Substitutions in an antibody Fv against a bacterial DUF4911 domain-containing protein

Target, a DUF4911 domain-containing protein: MSESVLRIYFPKEEIVFLQTLIESLEGKAMILYTYVEENVGIMDLSFDSKFSKDINSFLKEVSEYFPLIYEPVNFGNA

Starting heavy chain (HC) and light chain (LC), each numbered sequentially: VH: EVQLVQSGAEVKKPGSSVKVSCKASGYTFNNYAISWVRQAPGQGLEWMGEIIPIRGRTYYAQKFQGRVTITADESTSTAYMELSSLRSEDTAVYYCARGDGGAFDYLAYWGQGTLVTVSS VL: NFMLTQPHSVSESPGKTVTISCTRSSGSIGYDDVQWYQQRPGSAPTTVIYRDDKRPSGVPDRFSGSIDSSSNSASLTISGLKTEDEADYYCQSYDLRGASAVFGGGTKLTVL

Folding the sequences together gives this model.
Amino acid sequence: MSESVLRIYFPKEEIVFLQTLIESLEGKAMILYTYVEENVGIMDLSFDSKFSKDINSFLKEVSEYFPLIYEPVNFGNA
Amino acid sequence: EVQLVQSGAEVKKPGSSVKVSCKASGYTFNNYAISWVRQAPGQGLEWMGEIIPIRGRTYYAQKFQGRVTITADESTSTAYMELSSLRSEDTAVYYCARGDGGAFDYLAYWGQGTLVTVSS
Amino acid sequence: NFMLTQPHSVSESPGKTVTISCTRSSGSIGYDDVQWYQQRPGSAPTTVIYRDDKRPSGVPDRFSGSIDSSSNSASLTISGLKTEDEADYYCQSYDLRGASAVFGGGTKLTVL
């Protein structure tokens, strides 16, 4: 089973809201870490790679509510 | 309106470097990644790499690793792609393109392209 | 990395339907979104399909995208062909494992 991790950057004020929205994905994704760096919220989100399309669609939908950008982390043996 | 305006055409000698600029407007520069894609004459599109301006995080296609450097200047909303050790096969139109959200997103907006010709 | 393979060219008459295939060489096509770009001569590419089957605003609904997991391929279907659809078409997906993008070789569509 392949794991994918995305690092999400978003307004720190939205931490609880984003955590709540991710809980609605029950069984598809897990929050590894959430922290704040220089007023930017940072969250690492882990999921089985077979859910990549579902997670991408979800994050695009969330980005309609507040600024959100994300990047892959630890895909494969880097 | 989102616009990506690239620097003008260049003619270069083999072994030199080229740096193409991509001036972005109509959106918050840090919120979107910028990708670079090239197209040799009569050939297809080839992804070169991407930058995520908010953290300066870059990704490069393996083929260009070590020769390409992608940077961004947030104060001028401009991304740059520099390709070194140029060869004749690097003759191509170079495009910048912006995603529509996160990194590795579909390329929603494209610059007009910059022709780089590498000849003796 | 994987490759995306497209036919070199396809042709069809105005008013008809054409399908352009995009076959992924390794790994599941179902794991990574597939985009389709249209490029007319002398112009930058534009998006006609993103995230497998979605159309950007302004793209006619006669453009549609689909995924076939059994053949590990994506398809772009253009119905009601018009002469203005004559262009090169590229599929594109991501290799998130290698943090890179992959384009297909492109398909020249001729409308005769």

All structures here are predicted, and the binding outcomes are computed from them rather than measured.

1. Problem: HC A103 makes a backbone hydrogen bond with target Y70 and rests against target E71. What does HC A103Y do? Solution: It is predicted to be tolerated, and the start remains the running best. Tyrosine keeps both contacts and reaches target P72, while HC R57 ends up near the like-charged target R7. The backbone bond probably matters more than the added bulk.

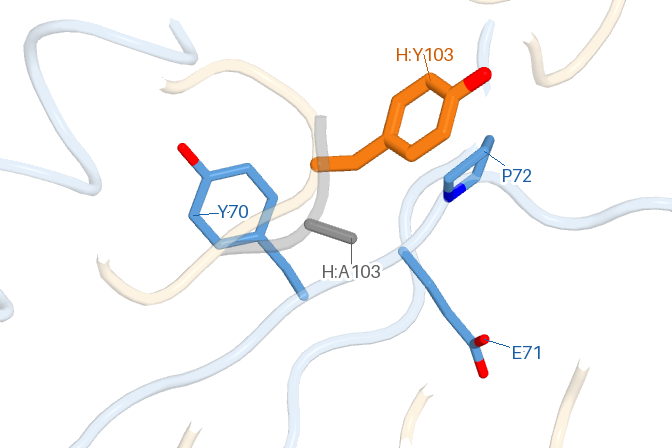
HC A103Y beside target Y70, E71 and P72, with the old side chain gray, the new one orange and target residues blue. In every panel, a dashed line is a polar contact in that particular model; only those that persist from model to model count as bonds in the text.

2. Problem: HC I54 grazes target I69, and LC D32 grazes target K53. How do HC I54T and LC D32S fare together? Solution: The variant scores below the running best and is dropped. It yields no reliable model of the complex, so contacts cannot explain the loss or assign it to either substitution.

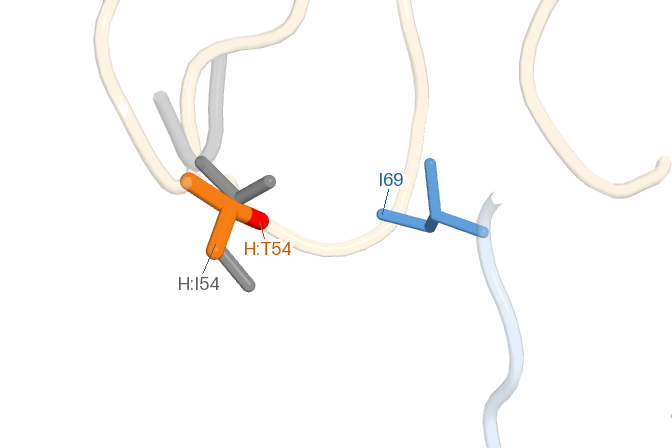
HC I54T beside target I69.

3. Problem: LC D32 lies just within reach of target K53. What follows from LC D32Q alone? Solution: It is predicted to weaken binding, so aspartate stays. The binder's placement is again uncertain, which leaves the cause open.

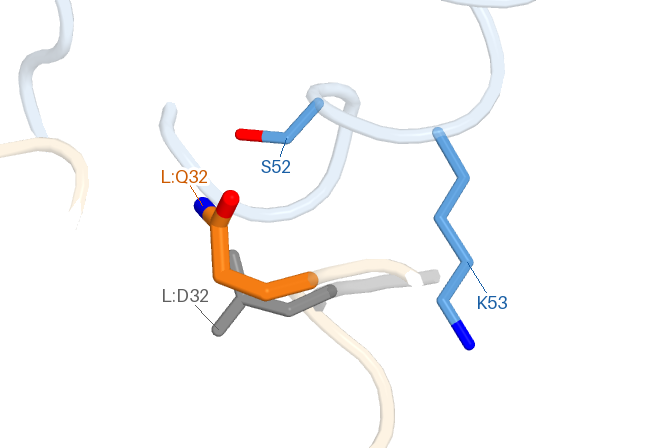
LC D32Q with target S52 and K53.

4. Problem: HC R57 lies against target E71 and forms a salt bridge with it. What does HC R57S do? Solution: The modelled interaction gets stronger, and this variant becomes the running best. Serine hydrogen-bonds to target E71. A short polar group may satisfy the carboxylate without the cost of immobilising a long, flexible arginine.

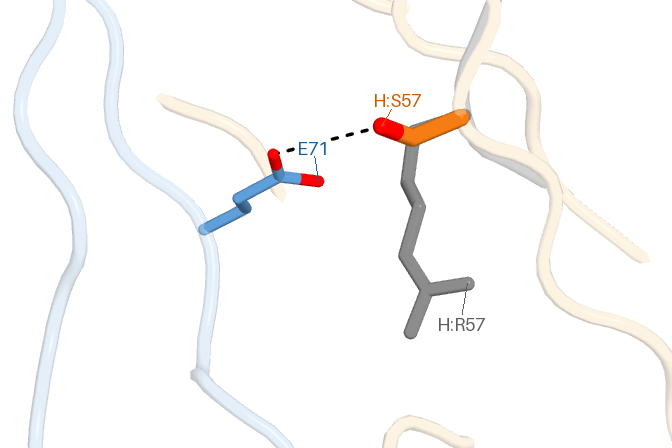
HC R57S beside target E71.

5. Problem: LC D33 has only marginal contact with target K53 and N56. How does LC D33Y compare? Solution: It scores about level with the running best and is not kept. Tyrosine lies against both residues and hydrogen-bonds to the target K53 backbone. These contacts may merely offset the removal of a negative charge near lysine.

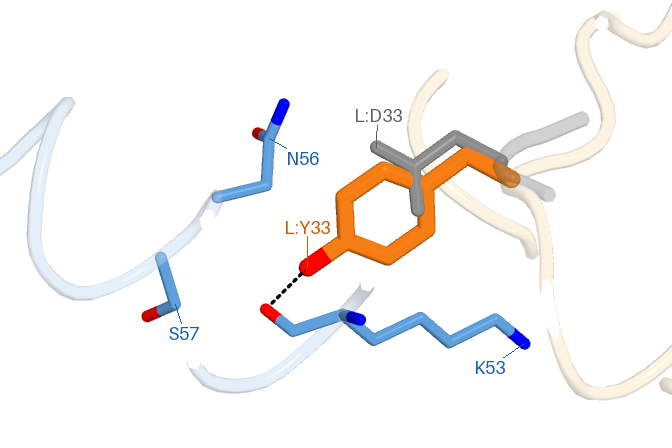
LC D33Y with target K53, N56 and S57.

6. Problem: LC R97 brushes target S2 and E3. What happens with LC R97S? Solution: Predicted binding is essentially unchanged, and arginine stays. Serine makes no lasting target contact, suggesting that this position contributes little in this design.

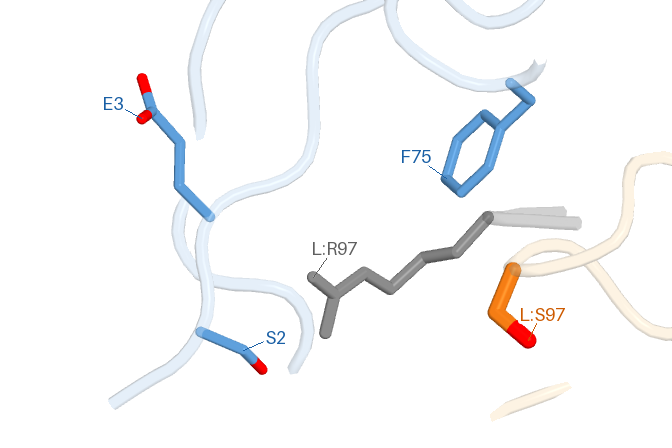
LC R97S with target S2, E3 and F75.

7. Problem: HC F104 sits against target P72. What is the effect of HC F104I? Solution: It is predicted to be tolerated but is not carried forward. Isoleucine touches target Y70 and P72, and LC L96 meets target F47, while LC G30 loses its backbone hydrogen bond to target K53. Either hydrophobic side chain seems able to cover the proline.

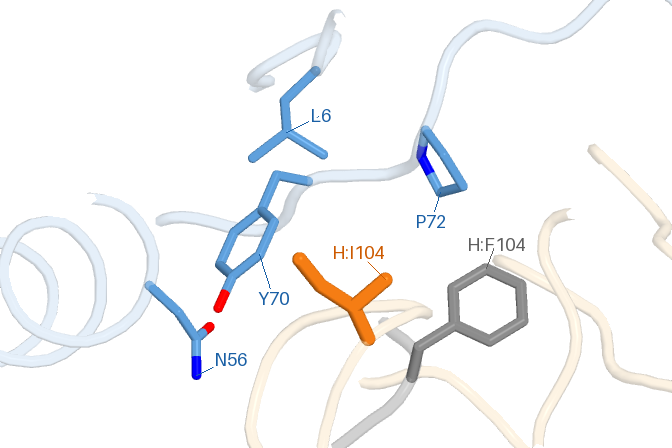
HC F104I among target L6, N56, Y70 and P72.

8. Problem: HC I52 contacts target I69 and E71, whereas HC A108 has no stable target contact. What do HC I52L and HC A108K do together? Solution: They give a predicted gain, and both enter the running best. Leucine touches the same residues as isoleucine, and lysine finds no lasting partner on the target. The contacts do not explain the gain, and neither substitution can be credited alone.

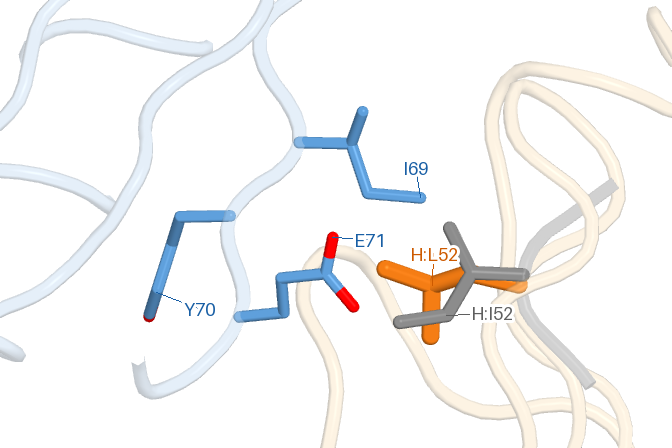
HC I52L beside target I69, Y70 and E71.

9. Problem: HC L52 rests on target I69 and E71, and LC Y31 on target K50. How does HC L52F with LC Y31D fare? Solution: The modelled interaction gets weaker, and the pair is discarded. Phenylalanine leaves target I69 to lie along Y70, E71 and P72, while aspartate only skims target S49, K50, S52 and K53. Lost packing at either site may outweigh the contacts gained elsewhere, including a hydrogen bond from LC D33 to target N56.

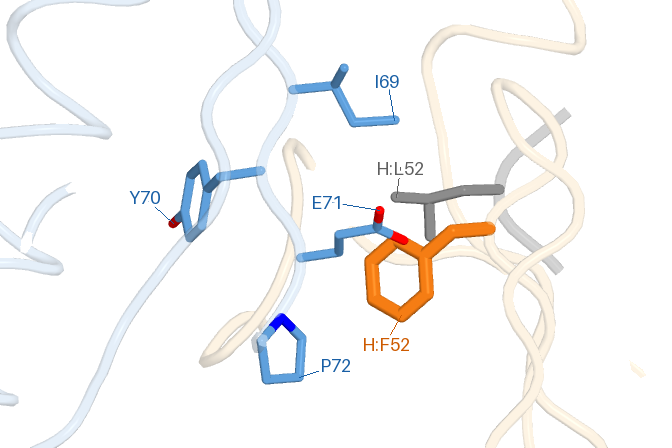
HC L52F with target I69, Y70, E71 and P72.

10. Problem: LC D32 makes only glancing contact with target K53. What does LC D32Y do? Solution: It is predicted to strengthen binding and joins the running best. Tyrosine settles against target S52. Elsewhere, HC G101 gains a backbone hydrogen bond with target Y70, LC D33 bonds to target N56, and LC L96 meets target L6. The ring may help seat both chains more closely.

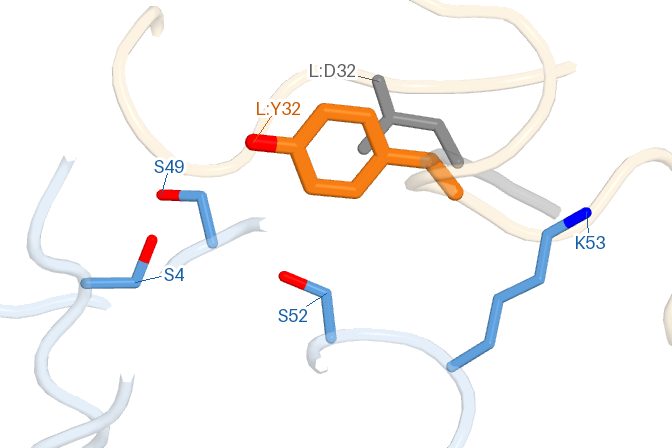
LC D32Y among target S4, S49, S52 and K53.

11. Problem: HC A103 bonds to the target Y70 backbone and touches target E71, while LC Y32 covers target S52. What comes of HC A103P with LC Y32L? Solution: The predicted loss is large, and neither is kept. Leucine still touches target S52, and proline lies along target Y70 to P72, but HC positions 101 and 103 both lose their backbone bonds to target Y70. Proline's lack of an amide hydrogen is a plausible cause, though the leucine may contribute.

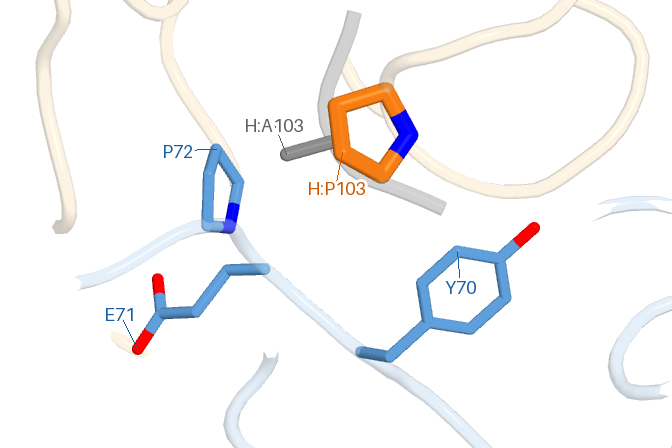
HC A103P beside target Y70, E71 and P72.

12. Problem: HC S57 hydrogen-bonds to target E71, and LC Y32 leans on target S52. How do HC S57R and LC Y32G compare? Solution: The variant scores far below the running best and is dropped. No dependable binding arrangement emerges. The pair removes two residues that each brought a predicted gain, so both changes may play a part.

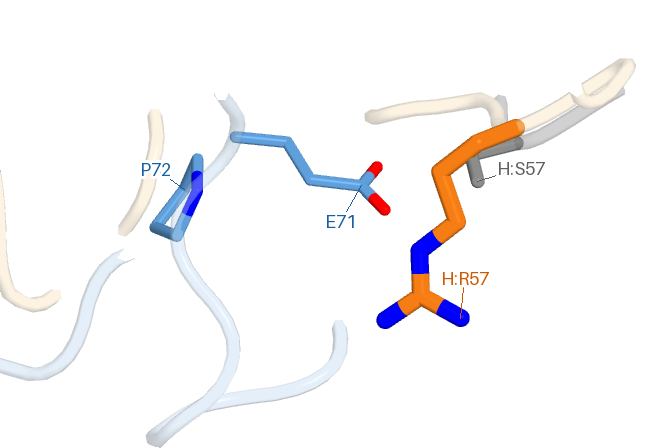
HC S57R with target E71 and P72.

13. Problem: HC Y32 grazes target I69, while LC Y32 contacts target S52. What do HC Y32L and LC Y32I do? Solution: Together they are predicted to be very damaging, so both tyrosines stay. Leucine has no persistent target contact, and isoleucine only brushes target S52 and K53. Backbone hydrogen bonds from HC D100 to target K60 and from HC G101 to target Y70 disappear. This fits a seating role for the LC ring, although its effect is not isolated.

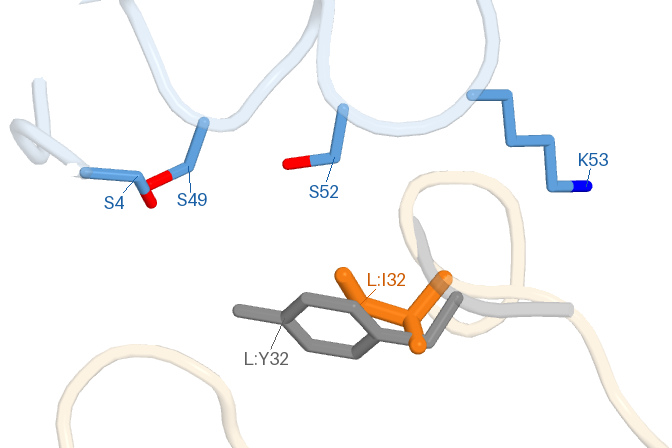
LC Y32I among target S4, S49, S52 and K53.

14. Problem: LC D33 now hydrogen-bonds to target N56. What does LC D33Y do in this setting? Solution: The modelled interaction gets much weaker, and aspartate is retained. Tyrosine touches target K53 and N56 without that bond. HC G101 loses its bond to target Y70, and HC I54 leaves target Y9 and V40. The same substitution is neutral in variant 5, so the fit reached with LC Y32 may leave less room for a neighbouring ring.

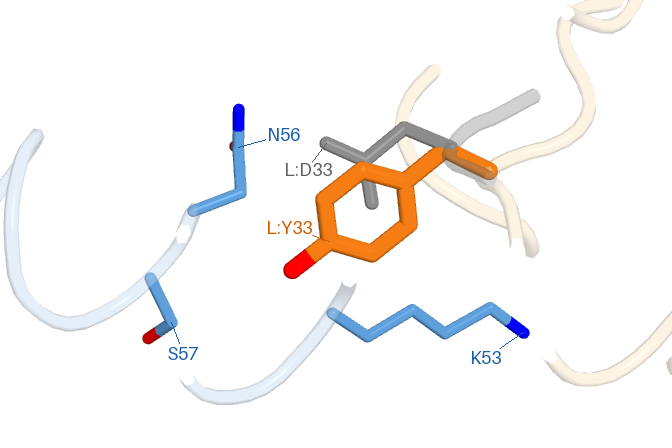
LC D33Y beside target K53, N56 and S57.

15. Problem: HC A33 lightly touches target I69, and LC D33 bonds to target N56. What follows from HC A33V with LC D33Q? Solution: The result is a predicted loss, and the running best stands. Valine still only grazes target I69, glutamine keeps the hydrogen bond and lies against target K53 and N56, and HC I54 loses its packing against target I69. Either the missing charge or the added bulk could be responsible.

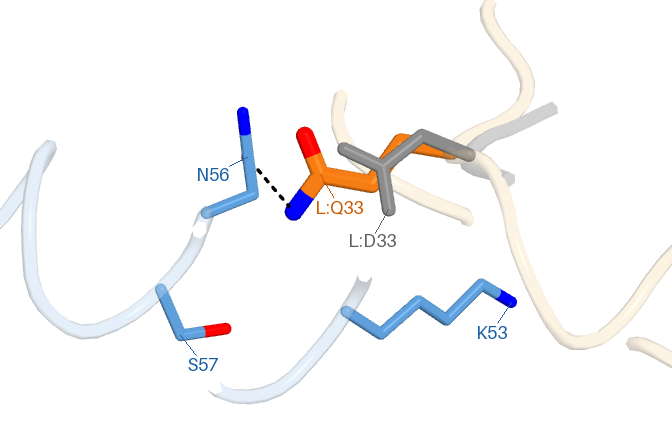
LC D33Q with target K53, N56 and S57.

16. Problem: HC N30 skims target I69, and HC S57 bonds to target E71. How do HC N30W and HC S57N fare? Solution: They are predicted to weaken binding greatly and are set aside. Tryptophan remains marginal, asparagine both bonds to and rests on target E71, and HC I54 loses touch with target V40. These modest changes do not account for so large a loss.

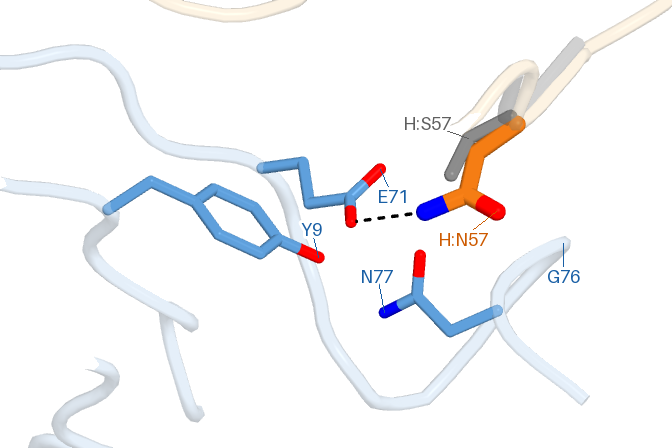
HC S57N with target Y9, E71, G76 and N77.

17. Problem: LC Y94 just reaches target N56, and LC G98 has no regular target contact. What do LC Y94S and LC G98D do? Solution: The pair is predicted to be advantageous and is carried into the running best. Neither new residue engages the target steadily, but HC D100 gains a salt bridge with target K60, while HC I54 leaves target V40. The benefit may be indirect and cannot be assigned to one substitution.

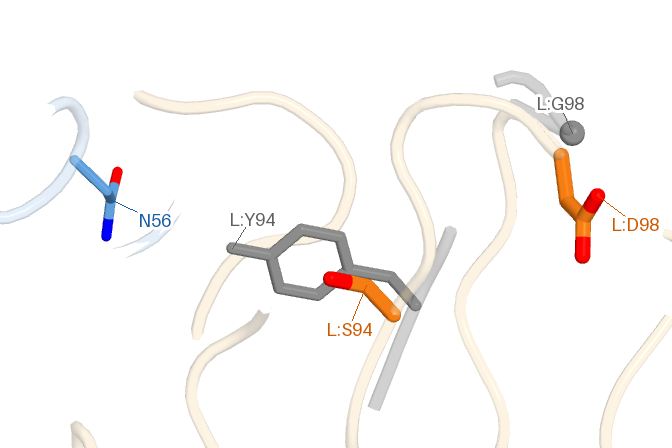
LC Y94S and LC G98D with target N56.

18. Problem: HC Y59 hydrogen-bonds to target E71 and lies against target P72. What is the effect of HC Y59K? Solution: The variant scores far below the running best, so tyrosine stays. Lysine forms a salt bridge with target E71 but gives up target P72, and HC G101 loses its bond to target Y70. Despite some new contacts elsewhere, charge pairing apparently cannot replace a residue that both packs and hydrogen-bonds.

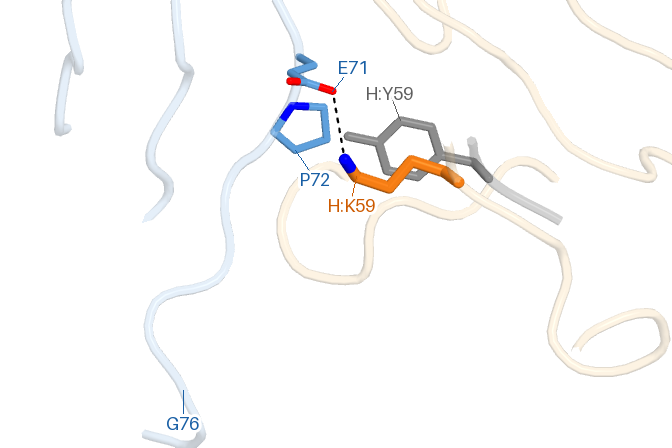
HC Y59K with target E71, P72 and G76.

The overall best is variant 17, which scores far above the start and has a confidently predicted interface. It carries HC I52L, R57S and A108K with LC D32Y, Y94S and G98D.

Final design: VH: EVQLVQSGAEVKKPGSSVKVSCKASGYTFNNYAISWVRQAPGQGLEWMGEILPIRGSTYYAQKFQGRVTITADESTSTAYMELSSLRSEDTAVYYCARGDGGAFDYLKYWGQGTLVTVSS VL: NFMLTQPHSVSESPGKTVTISCTRSSGSIGYYDVQWYQQRPGSAPTTVIYRDDKRPSGVPDRFSGSIDSSSNSASLTISGLKTEDEADYYCQSSDLRDASAVFGGGTKLTVL

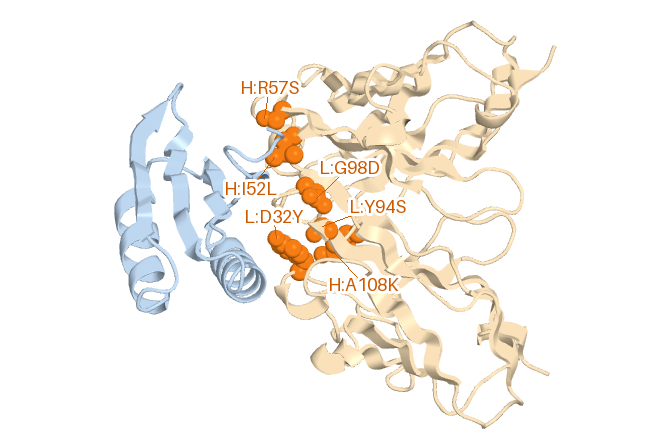
The final complex, with the target pale blue, the binder pale orange and side chains that differ from the start as orange spheres.

Along the target strand from I69 to P72, the predictions favor backbone hydrogen bonds from HC G101 and A103 to target Y70. Around these they favor hydrophobic packing, with an aliphatic residue at HC 52 and phenylalanine or isoleucine at HC 104. Target E71 is best served by the neutral hydroxyls of HC S57 and Y59, the latter also covering target P72. On the target helix, the models prefer tyrosine at LC 32 against S52 and aspartate at LC 33 against N56. The final model also pairs HC D100 and D105 with target K60, LC D52 with target K53, and HC R55 with target E37, though no variant tests these residues directly.

The predictions disfavor arginine at HC 57 and lysine at HC 59, despite their salt bridges, as well as glutamine at LC 32 and a second tyrosine at LC 33 beside LC Y32. Proline at HC 103, phenylalanine at HC 52, and small or aliphatic residues at LC 32 also look best avoided, although that evidence comes only from paired substitutions.